# Minibinder mutations against an archaeal 2-phospho-L-lactate transferase

This site on an archaeal 2-phospho-L-lactate transferase posed a mixed chemical problem: loop and strand residues placed hydrophobic groups beside charged ones, so a binder had to cover the former without stranding the latter. All structures and binding effects here were computed, not observed.

Target: MTENYYVVLAGGVGAAKFIEGLVKIVKPELLKIIVNTGDDIELFGLKICPDLDIITYTLANLIDREKGWGFARETFNCLNILKKFYDNGWFNIGDKDLATHIYRTDLFRRGYNKAEVTYRICQNLGVKSLLIPMCNETVETYVKTPFGTILFEEYFIKHRCEPKILDVEFKGIAEAKPVEDTIEFIEKAERIIICPSNPIVSIGTIIQVKGMREALSKVKKKVFGISPIIEGETVKGPADKMMRCKGLEVSCVGVAKYYQDFLGHFIIDNKDNSLKTKIEDLGINTYCFDTFMTNTNKKIDLAKFLIKLN

Starting binder: MERSELYERFMAALRAYLEDYAAESTGSEEELREAERQVNFALRLFREKGGSEEEEQEFLRLAREYLGPDFRYE

Predicted starting complex, target first:
């Protein structure tokens, strides 16, 4: 009860990489990990929670290390047959991964909420950390394009981030509230860590859940973020397009501005050192380090660097 | 959605996109390839929402007017 713990805000592969390093230097039992659920979808009648599953599999030591998602040594026999029945087989559901979706769906039908289901999956897979969905309510991230609005997972996986983005929308966010005790966990944490995740659709969803941004602002001095962007405009993928459509500079400065009201400390890559003063002018304590997590040692070094900061 | 509503919405969006491309393009190959990707996305989405092959021919004709006769569905 009185043991110091860390709250971690997480979504996607970048968060999984950082957390993999963090658990080498912090006891997993001391981590309370708030995870984005805006990418959650229903497919083939099954409830799929991509970010929760990536973090779960990483902490259970079951993830495919080369892809950074899905089970190690996965097969796709069921999906190959499903594609004969359905036209929407674009999401890669592996045969082992399918067991998670079946179990989750069964528990939802029995009346369990997302937090309760997540807890049971974690317990059965030996995950020691507490994984907390950002909310129990359904929140769906949509991407608006010139030709129509599509789900973010379709944009990301099916369309490979190719469509032009006019806007990003979180359907259902207005009705979403934090899972029980989440605000208290934030208030009493030794440190709050914002993973190097997509600032719009991974972190941006979490902070828009009712009361979350306000709670983080109250403990701003304990909030430590890691920039997901290196060398400014050179970051590839949807984060750059999404930041542009929100009017944010595609750089660590743009991320810092977006987090400004709740971020006390920010780690940027050494290659962005020239931008450090600009971020400090926003009132954010800023540090340079190697943030490119190319191997396990790099992940551990980054986590150590962050934990040593005061 | 009936052909006329779906078709009209997609045709309006496609025409607006292509007109903006024509007005703003510097003629680079990268800009052309980007425009081709967006038009192909539009056509795929139209098909997914129940658009007909006959209606697609009108979109293809318009795309070729702006992007060139060699433009192809992916």
């Amino acid at each position: 009860m009185t043991e110091n713990y860390y709250v971690v805000l997480a979504g996607g592969v970048g968060a999984a990489k950082f957390i993999e390093g963090l658990v080498k230097i912090v006891k997993p039992e001391l981590l309370k990990i708030i995870v984005n659920t805006g990418d959650d979808i229903e497919l083939f009648g099954l409830k799929i929670c991509p970010d929760l599953d990536i973090i779960t599999y990483t902490l259970a030591n079951l993830i495919d290390r080369e892809k950074g998602w899905g089970f190690a040594r996965e097969t796709f026999n069921c999906l190959n047959i499903l594609k004969k029945f359905y036209d929407n087989g674009w999401f890669n559901i592996g045969d082992k991964d399918l067991a998670t979706h079946i179990y989750r769906t069964d528990l939802f039908r029995r009346g369990y909420n997302k937090a309760e289901v997540t807890y049971r999956i974690c317990q059965n897979l030996g995950v020691k950390s507490l994984l907390i969905p950002m909310c129990n309510e359904t929140v769906e991230t949509y991407v608006k394009t010139p030709f129509g609005t599509i789900l973010f997972e379709e944009y990301f996986i099916k369309h490979r981030c190719e469509p032009k983005i006019l806007d990003v929308e979180f359907k259902g966010i207005a009705e979403a509230k934090p899972v029980e005790d989440t605000i208290e966990f934030i208030e009493k944490a030794e440190r709050i860590i914002i993973c190097p995740s997509n600032p719009i659709v991974s972190i941006g969803t979490i902070i828009q859940v009712k009361g979350m941004r306000e709670a983080l602002s109250k403990v701003k001095k304990k909030v430590f973020g890691i920039s997901p962007i290196i060398e400014g405009e050179t970051v590839k993928g949807p984060a750059d397009k999404m930041m542009r459509c929100k009017g944010l500079e595609v750089s660590c400065v743009g991320v810092a501005k977006y987090y400004q009201d709740f971020l006390g400390h920010f780690i940027i890559d050494n290659k962005d050192n020239s931008l450090k003063t600009k971020i400090e002018d926003l009132g954010i304590n800023t540090y340079c380090f190697d943030t490119f997590m190319t191997n396990t040692n790099k992940k551990i070094d980054l986590a150590k660097f962050l934990i040593k900061l005061n | 959605m009936e052909r006329s509503e779906l078709y009209e919405r997609f045709m309006a969006a496609l025409r607006a996109y292509l007109e903006d491309y024509a007005a703003e393009s510097t003629g680079s190959e990268e800009e052309l390839r980007e425009a081709e990707r967006q038009v192909n996305f539009a056509l795929r989405l139209f098909r997914e929402k129940g658009g007909s092959e006959e209606e697609e021919q009108e979109f293809l004709r318009l795309a070729r007017e702006y992007l060139g006769p060699d433009f192809r569905y992916e």

The binder had 74 residues, so every residue numbered above 100 belongs to the target. Initially, A13, L14 and Y17 on helix 1 and F41, A42 and L45 on helix 2 gathered around target F147. Q38 hydrogen-bonded to the target backbone, and E48 paired with K158. Each variant was made from, and compared with, the parent sequence, meaning the best design up to that point.

1. F41H was tested, and predicted affinity fell sharply. F41, on helix 2, had lain against target T145, F147, I150, H159 and P163, whereas the variant could not be placed reliably. A smaller, polar imidazole probably suited this largely nonpolar patch poorly.

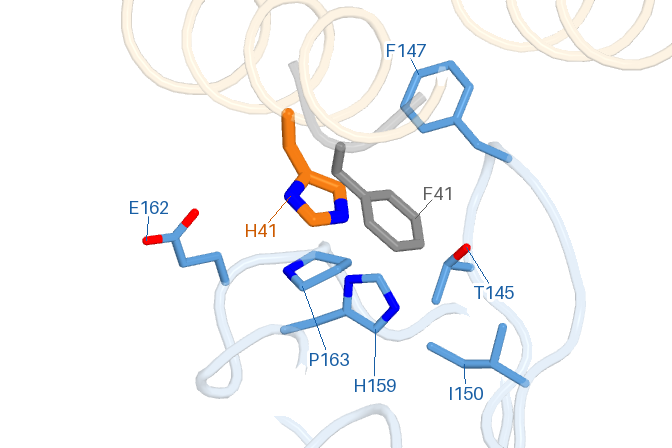
F41H near target F147, I150, H159 and P163, with the old side chain gray, the new one orange and target residues blue. Only one of the repeated predictions is pictured each time, with dashes for its possible hydrogen bonds; the text follows the consensus of the predictions, so the two can differ.

2. Predicted binding by the Q38Y/F41Y/R44N/E48Q variant trailed far behind the parent's. No dependable complex emerged. These helix 2 mutations removed the amide that bonded to the E162 and K164 backbone, added a hydroxyl to F41 and neutralized the partner of K158; their effects could not be separated.

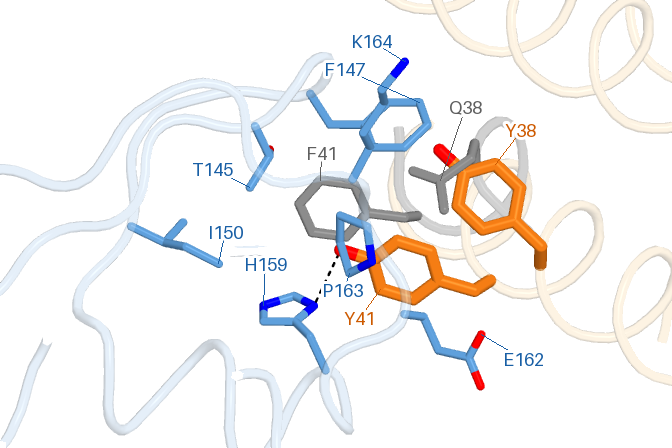
F41Y and Q38Y beside target F147, I150, P163 and K164.

3. According to the model, Q38N likely enhanced binding. The shorter amide gave up the hydrogen bond to E162 but kept the one to the K164 backbone and still rested on P163. Y17 also gained contact with P146, suggesting that the binder had settled more snugly. Q38N was carried forward.

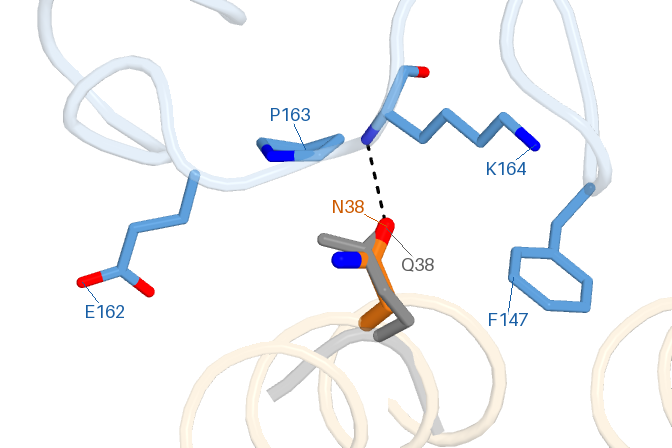
Q38N beside target E162, P163 and K164.

4. For predicted binding, F10L/Y17L/N38D/A42V was strongly detrimental. The model found no convincing arrangement. Aspartate lacks asparagine's side-chain hydrogen-bond donor, leucine removed the ring that met P146 and F147, and valine added bulk against F147. Any of these could have mattered; F10 had only grazed that residue.

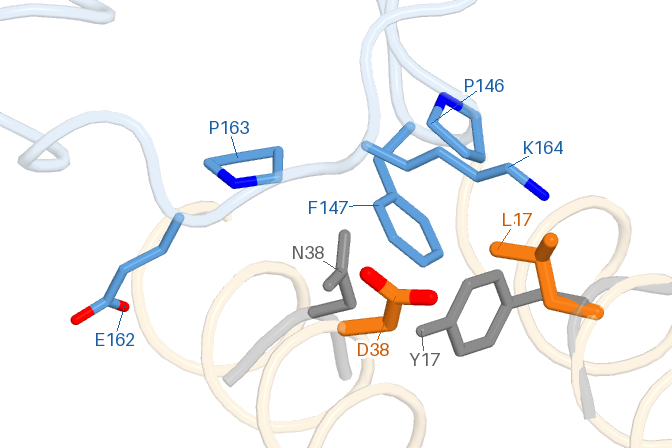
N38D and Y17L near target P146, F147 and K164.

5. L45W was predicted to make the binder less potent than the parent. Leucine had touched F147, and tryptophan reached G148, T149 and I150 as well, while R44 gained a salt bridge to E162. However, F41 lost contact with T145 and R37 with E162. The large indole may have shifted helix 2 at the expense of existing packing.

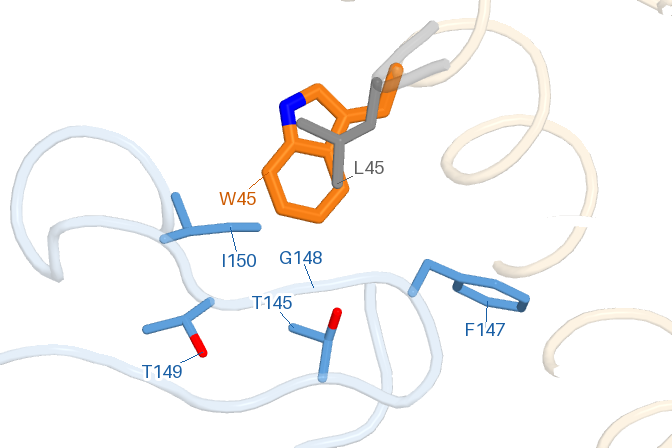
L45W against target F147, G148, T149 and I150.

6. What R9I/N38H/R44Q/L45Y did to modelled binding was reduce it greatly. Its placement was uncertain. R9 and R44 had made little or no contact, so the likelier causes were the new rings, one replacing the amide at the K164 backbone and the other the leucine beside F147.

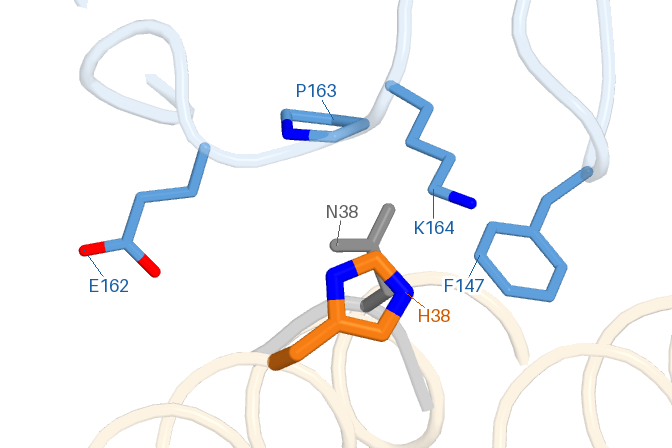
N38H near target E162, P163 and K164.

7. A13I/L14M/F41L/A42L was tested, and predicted affinity dropped steeply. All four original residues had touched F147, and the variant had no trustworthy pose. Although the replacements were hydrophobic, enlarging both alanines while removing the F41 ring plausibly spoiled the shape of the cavity around it.

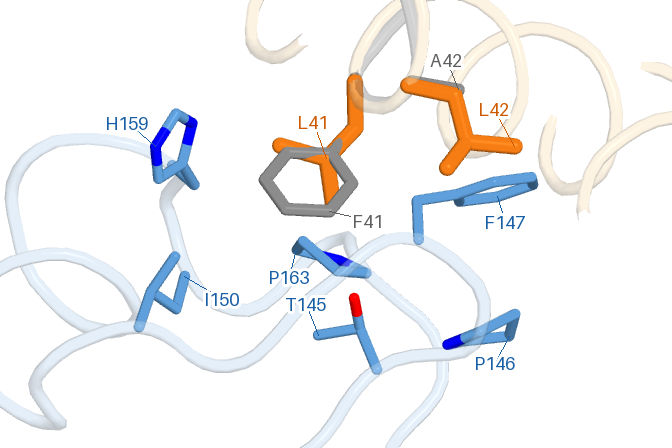
F41L and A42L laid onto the earlier design's pose, near target F147, I150 and P163.

8. Predicted binding by the A22R/E34D/R44E/E74R variant surpassed that of the parent. The C-terminal residue, previously without a steady partner, formed a salt bridge to E162 as arginine. E44 lay at the fringe of K158 and H159, D34 brushed E162, and R22 made no lasting contact. The new charge pair was a plausible, though unisolated, explanation. All four mutations were kept.

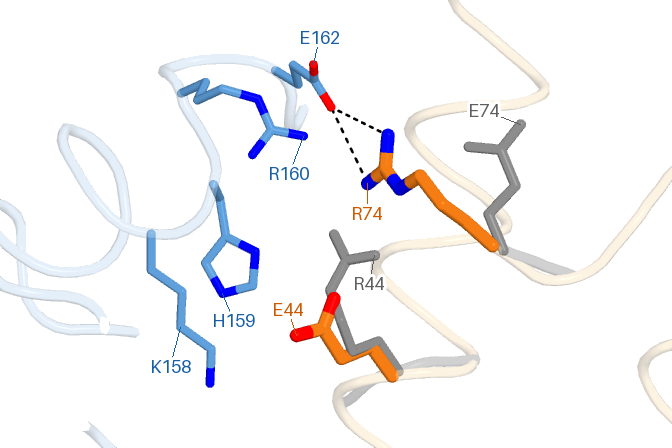
R44E and E74R near target K158, H159, R160 and E162.

9. According to the model, R3Y likely had little effect on binding. Neither side chain at this N-terminal loop position engaged the target steadily, which fitted the result. The parent was retained.

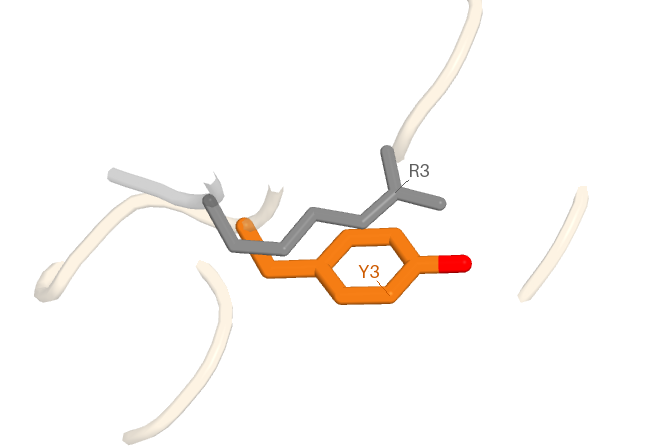
R3Y, with no target residue close enough to be drawn.

10. For predicted binding, Y17F/F41K/A42G/E48D was highly detrimental. No reliable complex was obtained. Lysine put a charge where F41 had covered the hydrophobic patch, making it the leading suspect. Glycine could also have loosened helix 2, and aspartate shortened the reach toward K158.

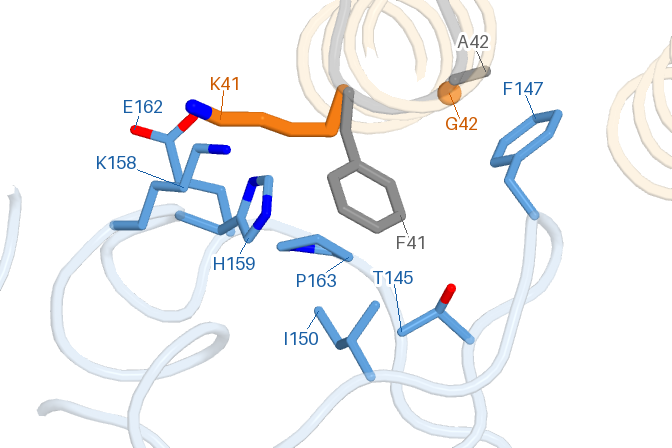
F41K and A42G near target F147, I150, H159 and P163.

11. N38Q/A42F/E44R/L45W was expected to leave the binder far less potent than the parent. The model could not settle on a pose. The variant undid the favorable Q38N, repeated the unfavorable L45W and put a phenyl ring where a methyl group had met F147, so crowding was a reasonable inference.

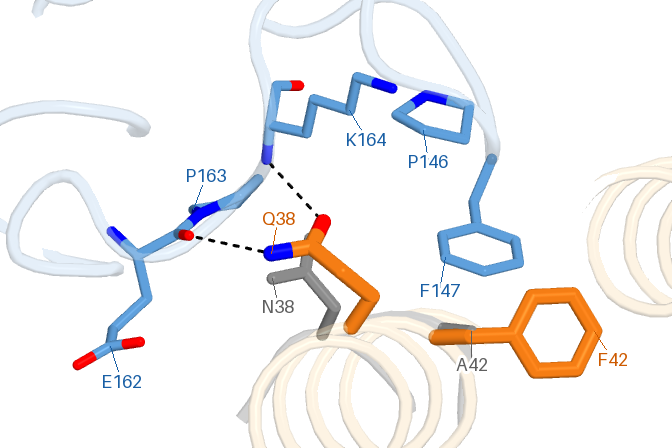
N38Q and A42F near target F147, P163 and K164.

12. What A13L/N38W/E44S/E48Y did to computed binding was weaken it severely. Its position on the target was unresolved. The mutations added bulk beside F147, replaced the backbone-binding amide with an indole and removed the charge that paired with K158. No single cause could be assigned.

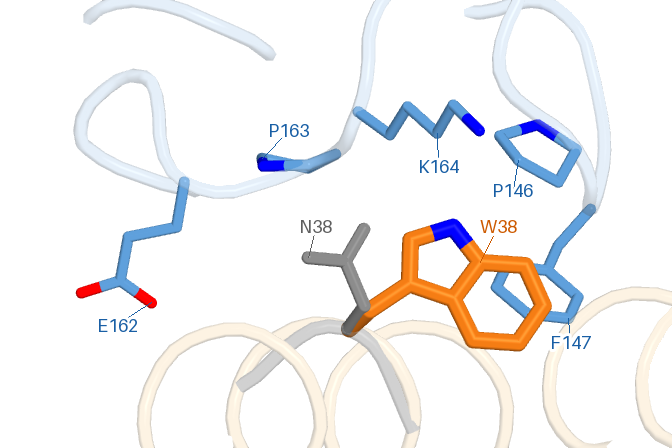
N38W laid onto the earlier design's pose, near target E162, P163 and K164.

13. Y17P was tested, and predicted affinity worsened greatly. Tyrosine had contacted P146, F147 and K164, while the variant yielded no credible complex. Proline both removed the aromatic ring and, lacking a backbone NH, probably disturbed helix 1.

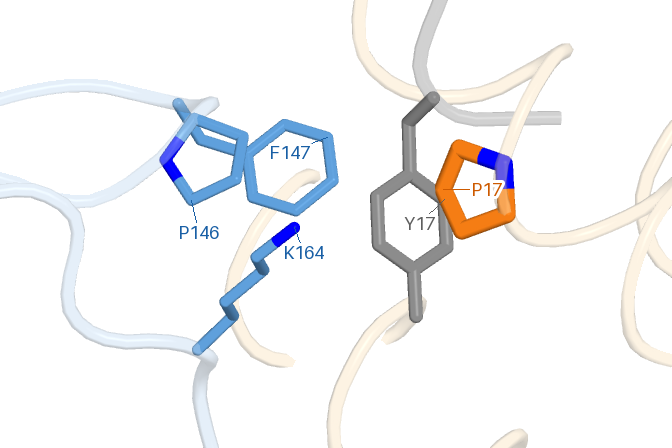
Y17P near target P146, F147 and K164.

14. Predicted binding by the R3F/E44R/E56R/L62K variant resembled that of the parent. Position 3 and the helix 3 positions 56 and 62 stayed clear of the target, and R44 only skimmed H159 and E162. Position 44 therefore seemed to accept either charge, making it a less likely source of the gain in variant 8. The parent stayed unchanged.

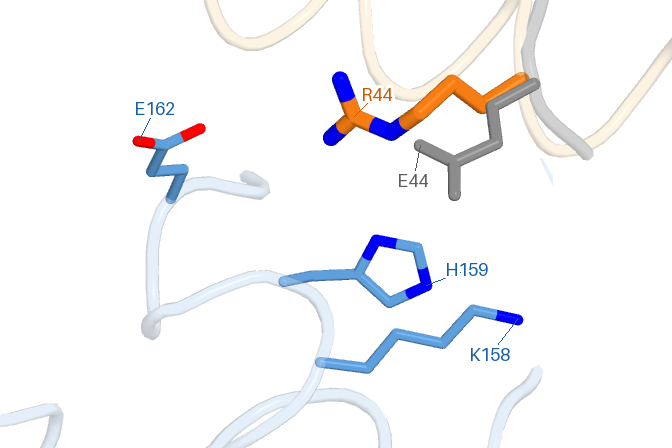
E44R near target K158, H159 and E162.

15. According to the model, Y17F/D20E/K49Q/Y73P likely enhanced binding. F17 stayed against F147 but lost tyrosine's contacts with P146 and K164. E20, one helical turn along and one methylene longer than aspartate, formed a new salt bridge to K164. Q49 and P73 had no steady partners. The added charge pair may have helped, though it was not tested alone. All four mutations entered the parent sequence.

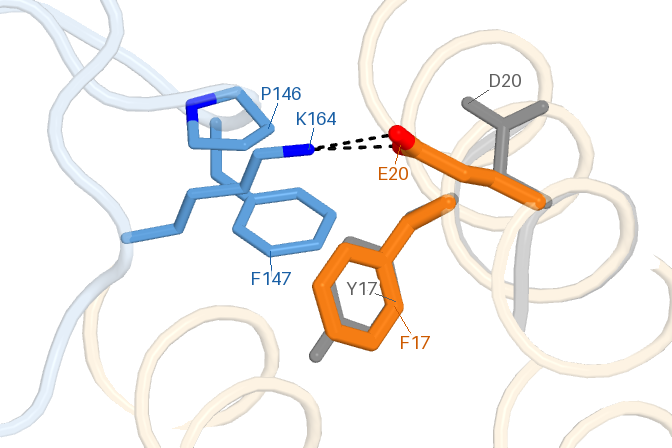
Y17F and D20E near target P146, F147 and K164.

16. For predicted binding, N38A was strongly detrimental. Asparagine had nestled against P163 and K164 and hydrogen-bonded to the K164 backbone; with alanine, no pose was convincing. Since alanine favors helices, the loss more likely reflected the missing amide and its packing than a damaged fold.

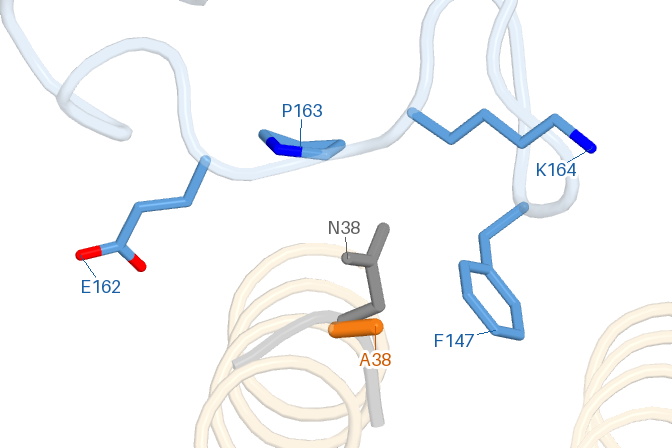
N38A near target E162, P163 and K164.

17. D34F/R37Y/F41D/R74Q was predicted to render the binder much less potent than the parent. It could not be positioned with any certainty. Aspartate brought a charge to the nonpolar patch under F41, and the other three mutations altered residues around E162, including its salt-bridge partner R74. The result for F41H made position 41 a likely contributor.

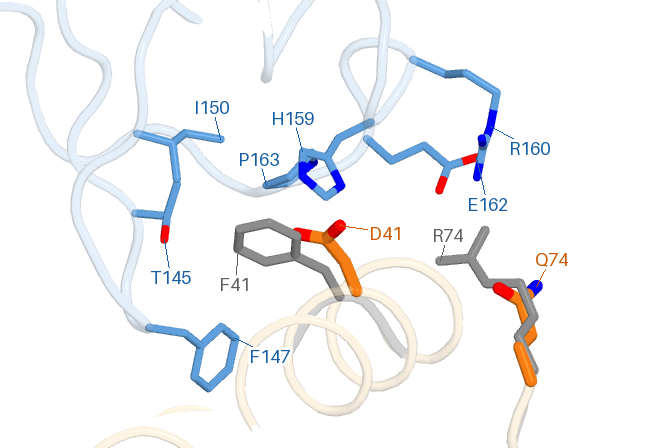
F41D and R74Q laid onto the earlier design's pose, near target F147, I150, R160 and E162.

## Final design

Variant 15 was the best overall, with a confidently modelled interface and far better predicted binding than the start. It carried Y17F, D20E, A22R, E34D, Q38N, R44E, K49Q, Y73P and E74R.

Final binder: MERSELYERFMAALRAFLEEYRAESTGSEEELRDAERNVNFALELFREQGGSEEEEQEFLRLAREYLGPDFRPR

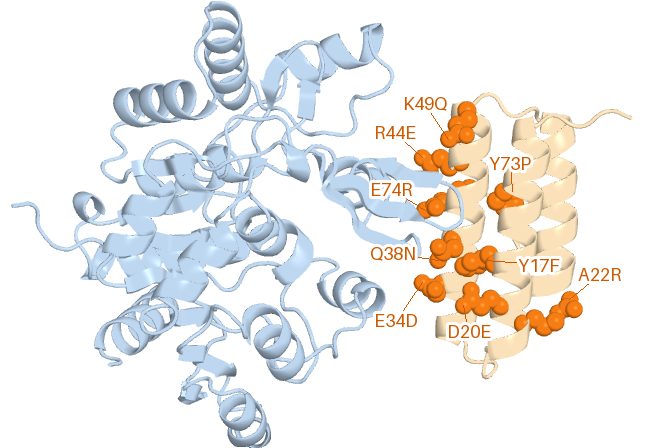
The final complex, with the target pale blue, the binder pale orange and side chains that differ from the start as orange spheres.

## What the target wants from a binder

The predictions favored a close hydrophobic fit around target F147, supplied by binder A13, L14, F17, F41, A42 and L45. Position 41 made the broadest contact, and every variant that replaced its phenylalanine fared far worse. Position 17 accommodated either tyrosine or phenylalanine. Position 38 favored asparagine, a short amide that rested on P163 and bonded to the K164 backbone.

Around this core, the favored design paired complementary charges: E20 with target K164, E48 with K158 and R74 with E162, although none was tested in isolation. Positions 3, 44, 56 and 62 appeared tolerant of change.

The predictions argued against polar or charged groups at 41, alanine at 38, proline at 17 and tryptophan at 45, despite the extra contacts that tryptophan made. Enlarging A13 or A42 also looked unfavorable, though that evidence came only from combined mutations.